Interviewer: The starting design is a nanobody with this sequence: QVQLVESGGGLVQVGGSLRLSCVVSGSTFSYYLVGWYRQAPGKRREMVADIFAGDITDYAGSVKGRFTISRDNAKKTSYLQMNNVKPEDTGVYYCRLLKRGRYWGQGTQVTVSS

Its target is a DUF4440 domain-containing protein from Actinomycetota, possibly just one domain of it: MSAMQDPQADGETLYREFIGAVAAKDWNAVDAILAADFQSVHTDGARDKAKEMEMLKAEDLGQLSLTDFTSTRAGDTIVATHWLSVEETINGSRLSTKPAPRLTVWRQGAAGWQIIAIANLNPA

Computed backbone of the complex, before any changes:
């Protein structure tokens, strides 16, 4: 059973499955994980689901490190934070590998857990 | 139907080495997303190492530099090489597949003795 289908999943397990799907370029899985009402905020502005999908498809991930997960749950909502360091490029340009914090909000619905919000706190 | 079978556990002396294997059957192991986890007596199951597509890896801080995760795509197998083992490495080691339909194996016991 996917973590997305596990009512007792935690934020670390959920996020690792999500980033694994992105690393694999499994866009059907990524599309299923991002909620239709998804939104995110990044240093360059806010994104809806369509824009987030566009940006994820333009990325090439390399080595990564996921540390310091903290996760809280209230009913059908999980709020998780962690640090991420990742080697990545967008359209051939290398991005910073400095560890940066992430906040991810998950909602459990009839189809399983989905991401409804991400805050990306990369340094400017 | 997906099955994961761990093997290679056993008794090992402090400072010694073991290699664990996880064989996956019945699944599309096409992007080979495998994780290794462990559970010590009285503790929660904890992540040890993940291997994602493109041989992207991540390790728990407590094992980094001592353990190495790898895979052999032809054999649908992931390996966890455990070097310089410590008493705190004792526990049941599980593998899981990170693709949709997450699956756990039954586990393999590793016991580190002094």
């Amino acid at each position: 059973m996917s973590a997305m289908q596990d009512p007792q999943a935690d934020g670390e397990t959920l996020y690792r499955e999500f980033i694994g799907a992105v690393a694999a370029k499994d866009w059907n899985a990524v599309d299923a994980i991002l909620a239709a009402d998804f939104q995110s905020v990044h240093t360059d502005g806010a994104r809806d689901k369509a824009k987030e999908m566009e940006m994820l498809k333009a990325e090439d991930l390399g080595q990564l490190s996921l540390t310091d997960f903290t996760s809280t749950r209230a009913g059908d909502t999980i709020v998780a934070t962690h640090w991420l360091s990742v080697e990545e490029t967008i359209n051939g340009s290398r991005l910073s590998t400095k560890p940066a914090p992430r906040l991810t909000v998950w909602r459990q619905g009839a189809a399983g857990w989905q991401i409804i919000a991400i805050a990306n706190l990369n340094p400017a | 139907q997906v099955q994961l079978v761990e093997s290679g556990g056993g008794l090992v002396q402090v400072g010694g080495s073991l290699r664990l294997s996880c064989v996956v059957s019945g699944s599309t192991f096409s992007y080979y997303l495998v994780g290794w986890y462990r559970q010590a007596p009285g503790k929660r199951r904890e992540m040890v190492a993940d291997i994602f597509a493109g041989d992207i890896t991540d390790y728990a801080g407590s094992v980094k530099g001592r353990f190495t995760i790898s895979r052999d795509n032809a054999k649908k197998t992931s390996y966890l090489q455990m070097n310089n083992v410590k008493p705190e490495d004792t526990g049941v080691y599980y593998c899981r597949l990170l693709k949709r339909g997450r699956y756990w194996g039954q586990g393999t016991q590793v016991t580190v003795s002094s």

Numbering sequentially along each chain, how does the nanobody sit?

Designer: Every structure and binding effect here is a computational prediction, with no experimental measurement behind it. The binder's CDR2 loop spans a target helix and strand: F52 and A53 rest on the helix, while I56, T57 and D58 follow the strand. Binder D50 and D58 form salt bridges with target R16, which framework M47 also touches. CDR1 lies by target A24 and D26, and CDR3 reaches D26 and the target's N-terminus.

Interviewer: In CDR1, binder Y31 rests against target A24 and D26. True or false: Y31F strengthens predicted binding.

Designer: False; it is essentially unchanged, so the starting sequence remains the working design. Phenylalanine lacks the hydroxyl and makes no lasting target contact, suggesting that those contacts contribute little in this pose.

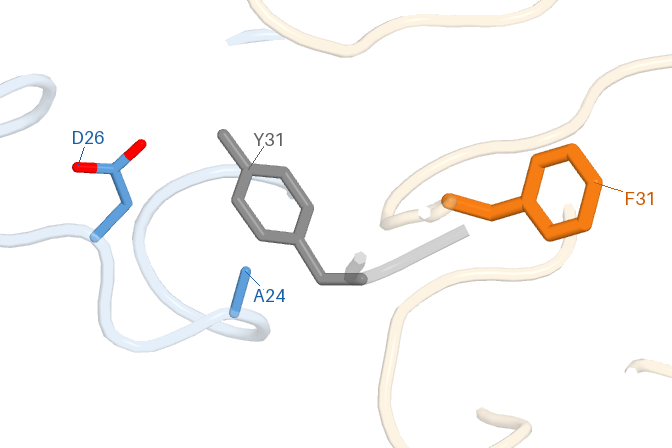
Y31F with target A24 and D26, showing the old side chain in gray, the new in orange and target residues in blue. These views use one predicted model apiece and draw its polar contacts as dashes; the text goes by what most predictions agree on, which may be fewer bonds.

Interviewer: Binder L33, also in CDR1, has no stable contact with the target. Does L33N improve affinity?

Designer: Yes, predicted affinity improves, and this candidate becomes the working design. Asparagine only grazes target R16, but binder Y32 gains a hydrogen bond to target D26. A compact polar residue may let the loop settle more favorably.

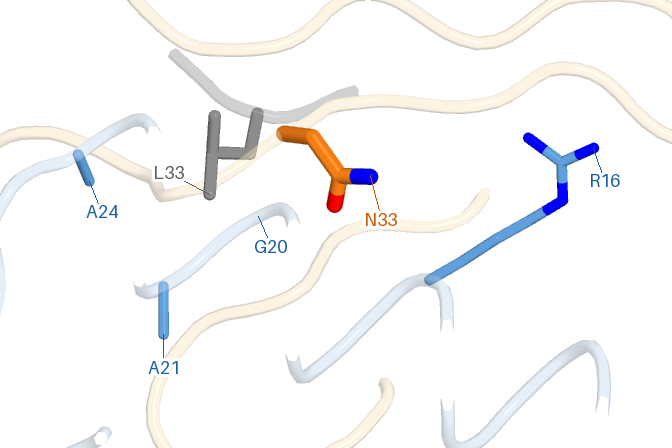
L33N with target R16, G20, A21 and A24.

Interviewer: Binder F52 lies against target I19 and G20. Any binding benefit from F52I?

Designer: None. It's a large predicted liability, and the candidate has no reliable placement on the target. Glycine leaves the helix surface exposed, and a flat ring probably covers it better than a branched chain.

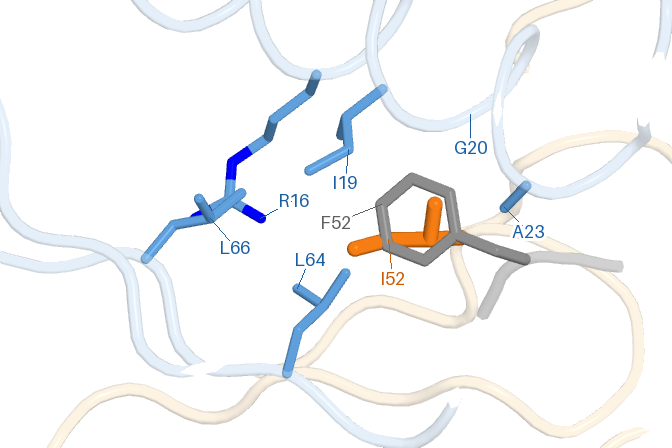
F52I with target R16, I19, G20, A23, L64 and L66.

Interviewer: Binder I56 nestles against target L61, G62 and L64. True or false: I56N strengthens binding.

Designer: False; predicted binding gets much weaker. Asparagine hydrogen-bonds to the target's G62 backbone and touches Q63, but leaves both leucines, and binder T57 loses a hydrogen bond to Q63. Although binder F52 picks up target L64, the new contacts apparently cannot replace isoleucine's hydrophobic fit.

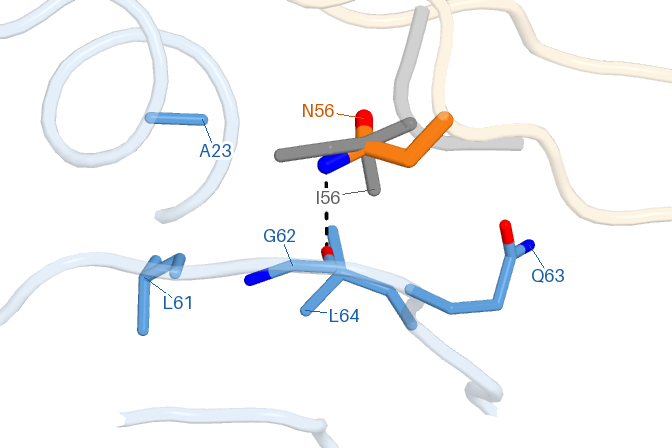
I56N with target A23, L61, G62, Q63 and L64.

Interviewer: Back at binder F52, over target I19 and G20, can you tell me whether F52G improves affinity?

Designer: No, computed affinity drops sharply, and no dependable pose emerges. Removing the side chain presumably leaves a gap against the helix, and glycine may also loosen CDR2.

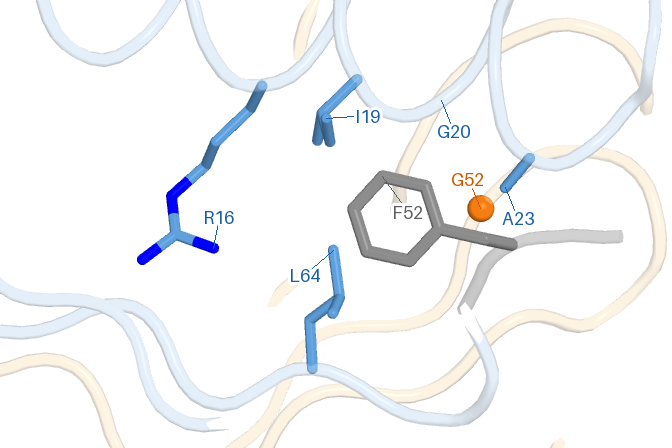
F52G with target R16, I19, G20, A23 and L64.

Interviewer: Binder D58 pairs with target R16, touches L64 and S65, and hydrogen-bonds to the L66 backbone. Any benefit from D58G?

Designer: None; predicted binding is far worse, and the binding arrangement is uncertain. Glycine has no carboxylate, so it likely removes a link between the arginine on the target's helix and the neighboring strand.

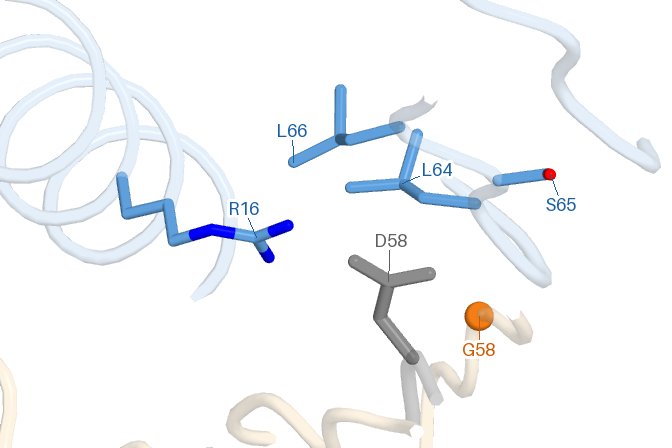
D58G with target R16, L64, S65 and L66.

Interviewer: Binder T57 holds target Q63 through backbone and side-chain hydrogen bonding. True or false: T57S strengthens binding.

Designer: False; modelled binding gets much weaker. Serine keeps the same bonds, so the contacts don't explain the loss. Threonine's branching favors an extended backbone, which might help this stretch align with the target strand.

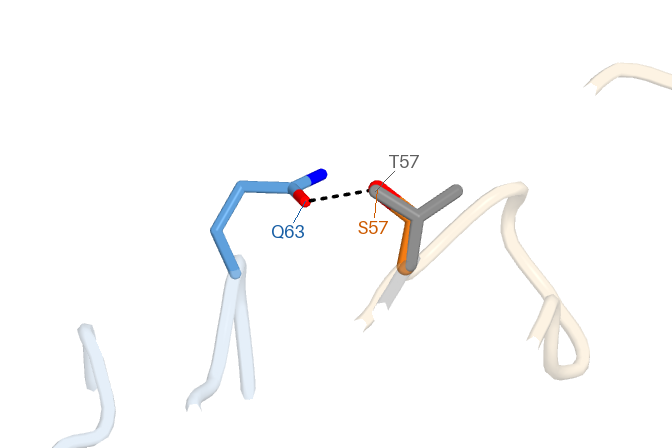
T57S with target Q63.

Interviewer: D58E lengthens the binder's acid that meets target R16 and the strand from L64 to L66. Does affinity improve?

Designer: No, predicted affinity falls steeply. Glutamate keeps the salt bridge and backbone hydrogen bond and adds packing against target L66. Binder F52 and R102 even gain contacts with target L64 and M1, respectively. None of this accounts for the drop, though the longer chain may fit only with strain.

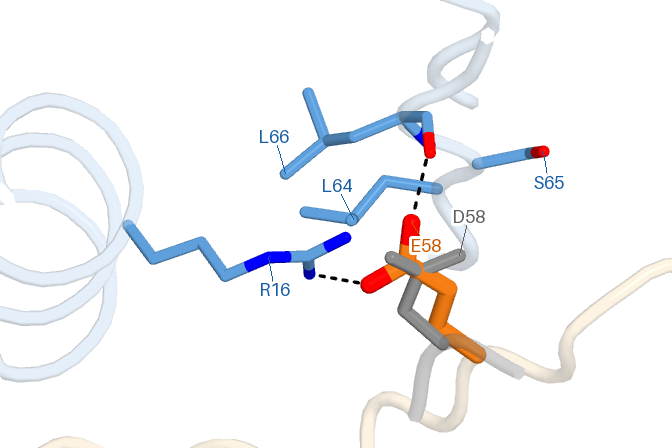
D58E with target R16, L64, S65 and L66.

Interviewer: In CDR3, binder L98 leans on target R16 and E17. Any binding benefit from L98K?

Designer: None. It's predicted to be a major liability. Lysine touches E17 without forming a salt bridge and leaves R16, perhaps through charge repulsion. Binder Y32 also loses its bond to target D26, and binder R102 loses its salt bridge to target D6 and its contact with T13.

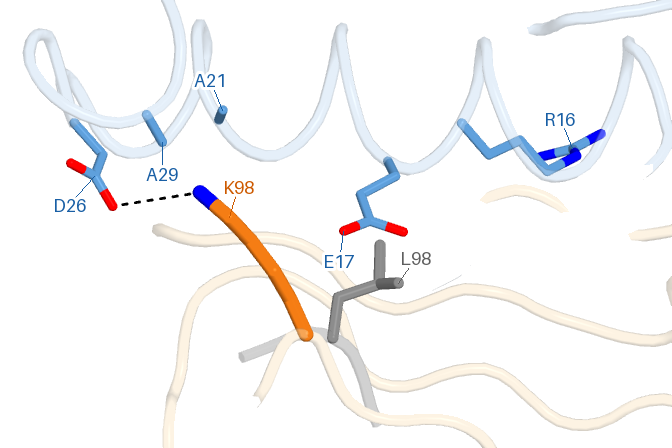
L98K with target R16, E17, A21, D26 and A29.

Interviewer: Consider binder D58 again, between target R16 and the strand at L64 to L66. True or false: D58W strengthens binding.

Designer: False; binding is expected to be far weaker, and the candidate cannot be placed with confidence. Tryptophan offers no charge to pair with the arginine and is probably too bulky for this polar site.

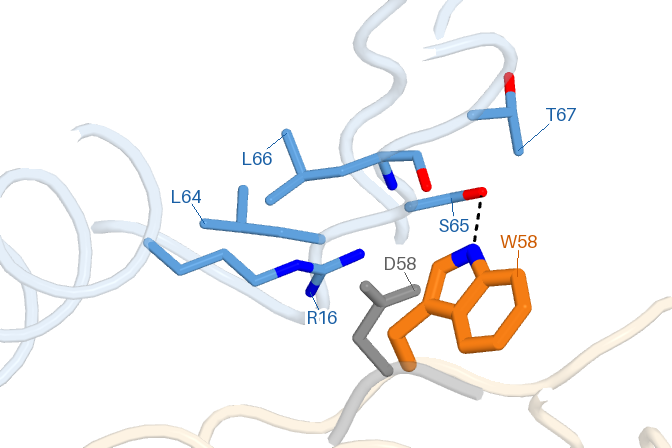
D58W with target R16, L64, S65, L66 and T67.

Interviewer: I56V trims the binder side chain touching target L61, G62 and L64. Does that improve affinity?

Designer: No, modelled affinity drops a long way. Valine keeps G62 and L64 but no longer reaches L61, while binder R102 gains a backbone hydrogen bond with target M1. Asparagine loses L61 too, which suggests that reach matters here as well as hydrophobicity.

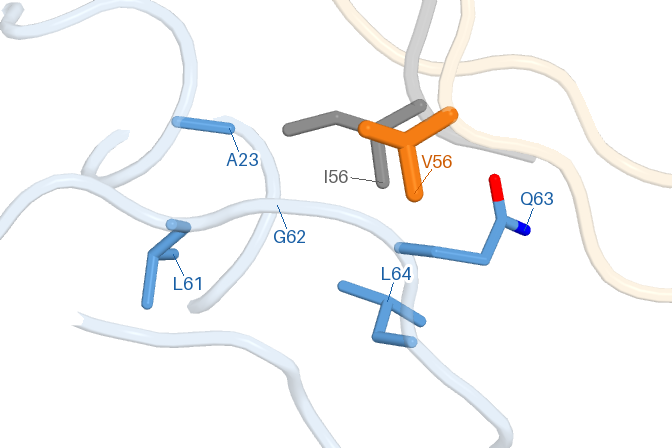
I56V with target A23, L61, G62, Q63 and L64.

Interviewer: Binder N33 just brushes target R16. Any benefit from N33Y?

Designer: None; predicted binding is worse. Tyrosine still only skims R16, and although binder D50 gains packing against that arginine, the bond from binder Y32 to target D26 disappears. The larger residue may undo the loop arrangement that asparagine allows.

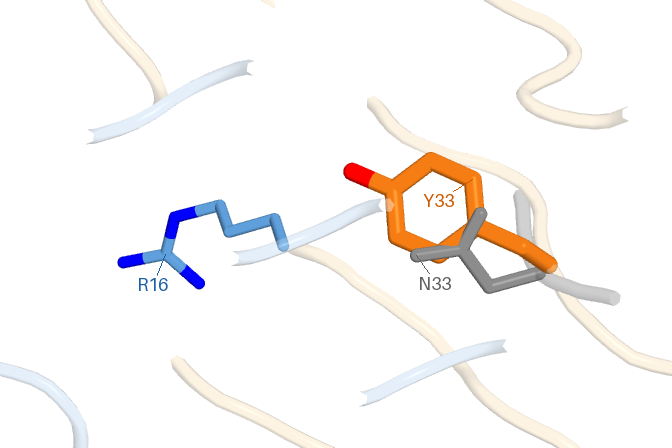
N33Y with target R16.

Interviewer: Binder F52 covers target I19 and G20. True or false: F52V strengthens binding.

Designer: False; computed binding is much weaker, with no trustworthy pose to inspect. Alongside isoleucine and glycine, this suggests that the site needs the breadth of the aromatic ring.

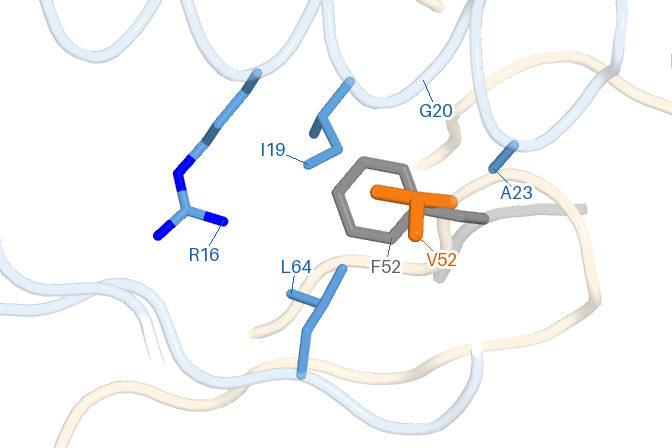
F52V laid onto the working design's pose, with target R16, I19, G20, A23 and L64.

Interviewer: Binder V34, in CDR1, makes no persistent target contact. Can you tell me whether V34M improves affinity?

Designer: Yes, predicted affinity improves greatly, and the working design now carries L33N and V34M. Methionine makes no persistent contact either, but the pose shifts. Binder Y31 settles against target A24 and D26 and hydrogen-bonds to D26, as binder Y32 gives up that bond. Binder L98 and R102 leave target E17 and T13, respectively. The benefit looks indirect, perhaps from repacking beneath CDR1.

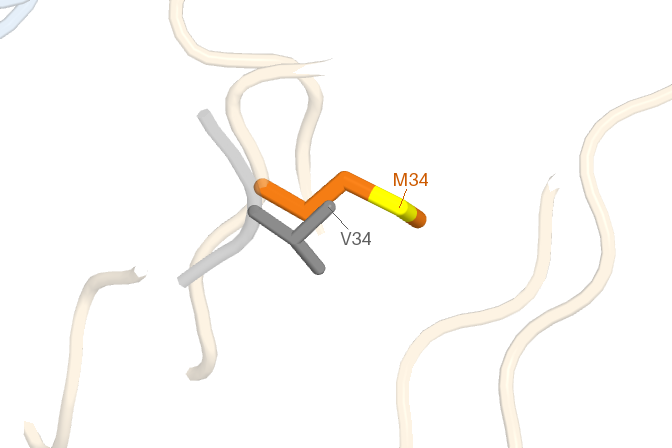
V34M, with no target residue close enough to be drawn.

Interviewer: Binder D50, in CDR2, forms a salt bridge with target R16. Any binding benefit from D50Y?

Designer: None. It's a severe liability in the prediction. Tyrosine touches R16 without pairing with its charge, and the binder shifts. Binder R96 trades its salt bridge with target E17 for contacts with D6 and T13, and binder R100 loses its hydrogen bonds to the target backbone at A111 and W113. The acid probably helps anchor the whole pose.

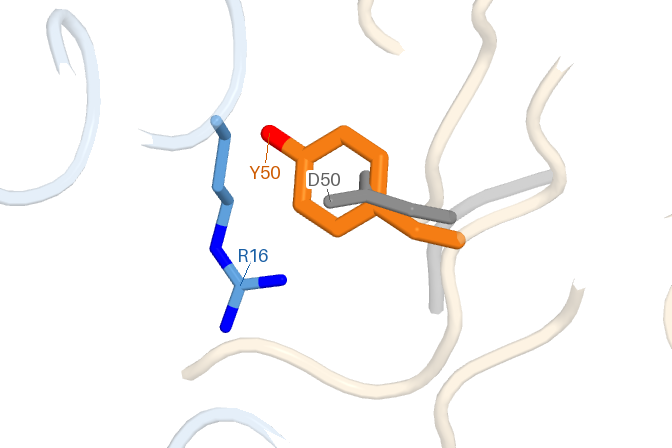
D50Y with target R16.

Interviewer: In the working design, binder N33 now sits against target G20 and hydrogen-bonds to its backbone. True or false: N33H strengthens binding.

Designer: False; predicted binding gets weaker. Histidine rests on target R16 instead. Binder Y31 loses target D26, binder R102 replaces R96 in pairing with target E17, and binder F52 gains target L64. As with tyrosine, a ring may be too large to sit as asparagine does.

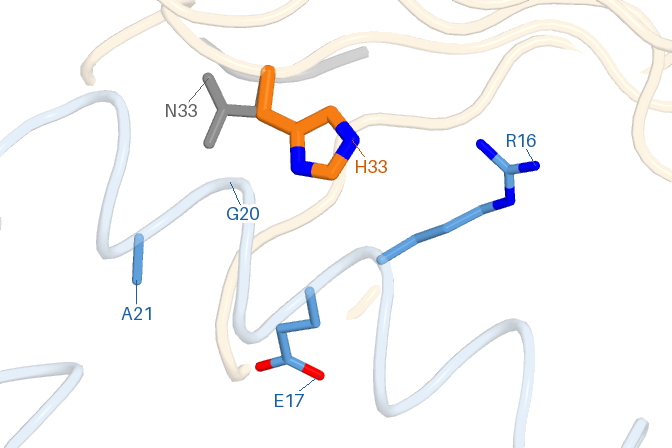
N33H with target R16, E17, G20 and A21.

Interviewer: Binder D58 still pairs with target R16, touches L64 and S65, and bonds to the L66 backbone. Does D58N improve affinity?

Designer: No, expected affinity drops heavily. Asparagine keeps the backbone bond and touches L64 and L66, but loses the salt bridge and S65. Since glutamate keeps the charge and also fares badly, this position seems to need both aspartate's charge and its length.

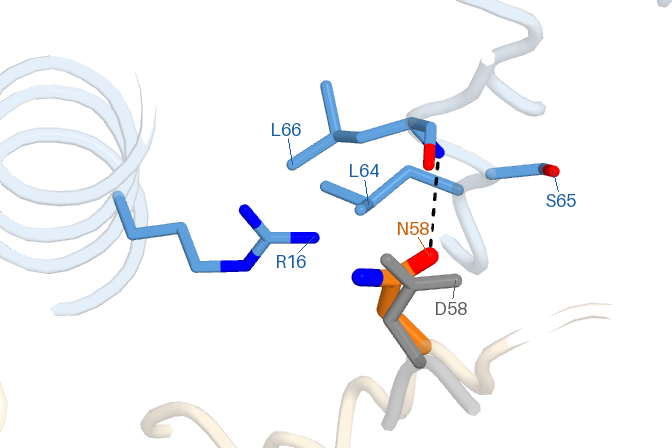
D58N with target R16, L64, S65 and L66.

Interviewer: Which design is best overall?

Designer: The one with the substitutions L33N and V34M, predicted to bind far better than the start and with a confidently modelled interface: QVQLVESGGGLVQVGGSLRLSCVVSGSTFSYYNMGWYRQAPGKRREMVADIFAGDITDYAGSVKGRFTISRDNAKKTSYLQMNNVKPEDTGVYYCRLLKRGRYWGQGTQVTVSS

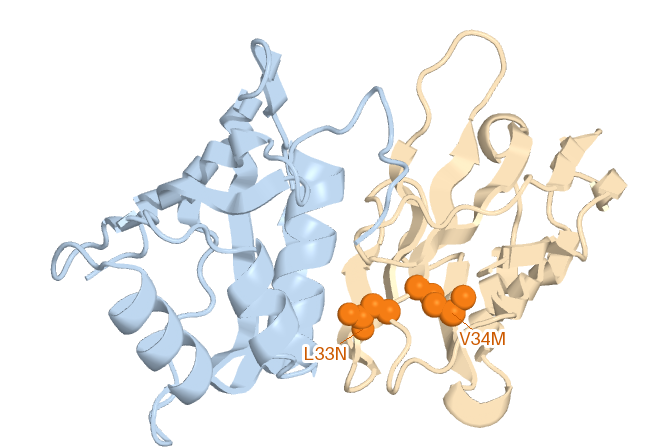
The whole final complex, with the target pale blue, the binder pale orange and the L33N and V34M side chains as orange spheres.

Interviewer: What does this target want from a binder?

Designer: The predictions favor a closely fitted CDR2. That means aspartates at binder positions 50 and 58 around target R16, phenylalanine at 52 over target I19 and G20, isoleucine at 56 reaching target L61 and L64, and threonine at 57 beside target Q63.

In CDR1, they favor a small polar asparagine at 33 and methionine at 34, which appears to act indirectly. In CDR3, they prefer leucine to lysine at 98. Binder R96 and R102 pair with target E17 and D6 in the final model, and binder R100 bonds to the target backbone, though no substitution tests these arginines.

The predictions argue against removing the charges around target R16, shrinking the hydrophobic side chains of CDR2, or putting a ring at binder position 33. Even conservative CDR2 substitutions such as T57S and D58E carry large predicted costs, although their contacts appear intact.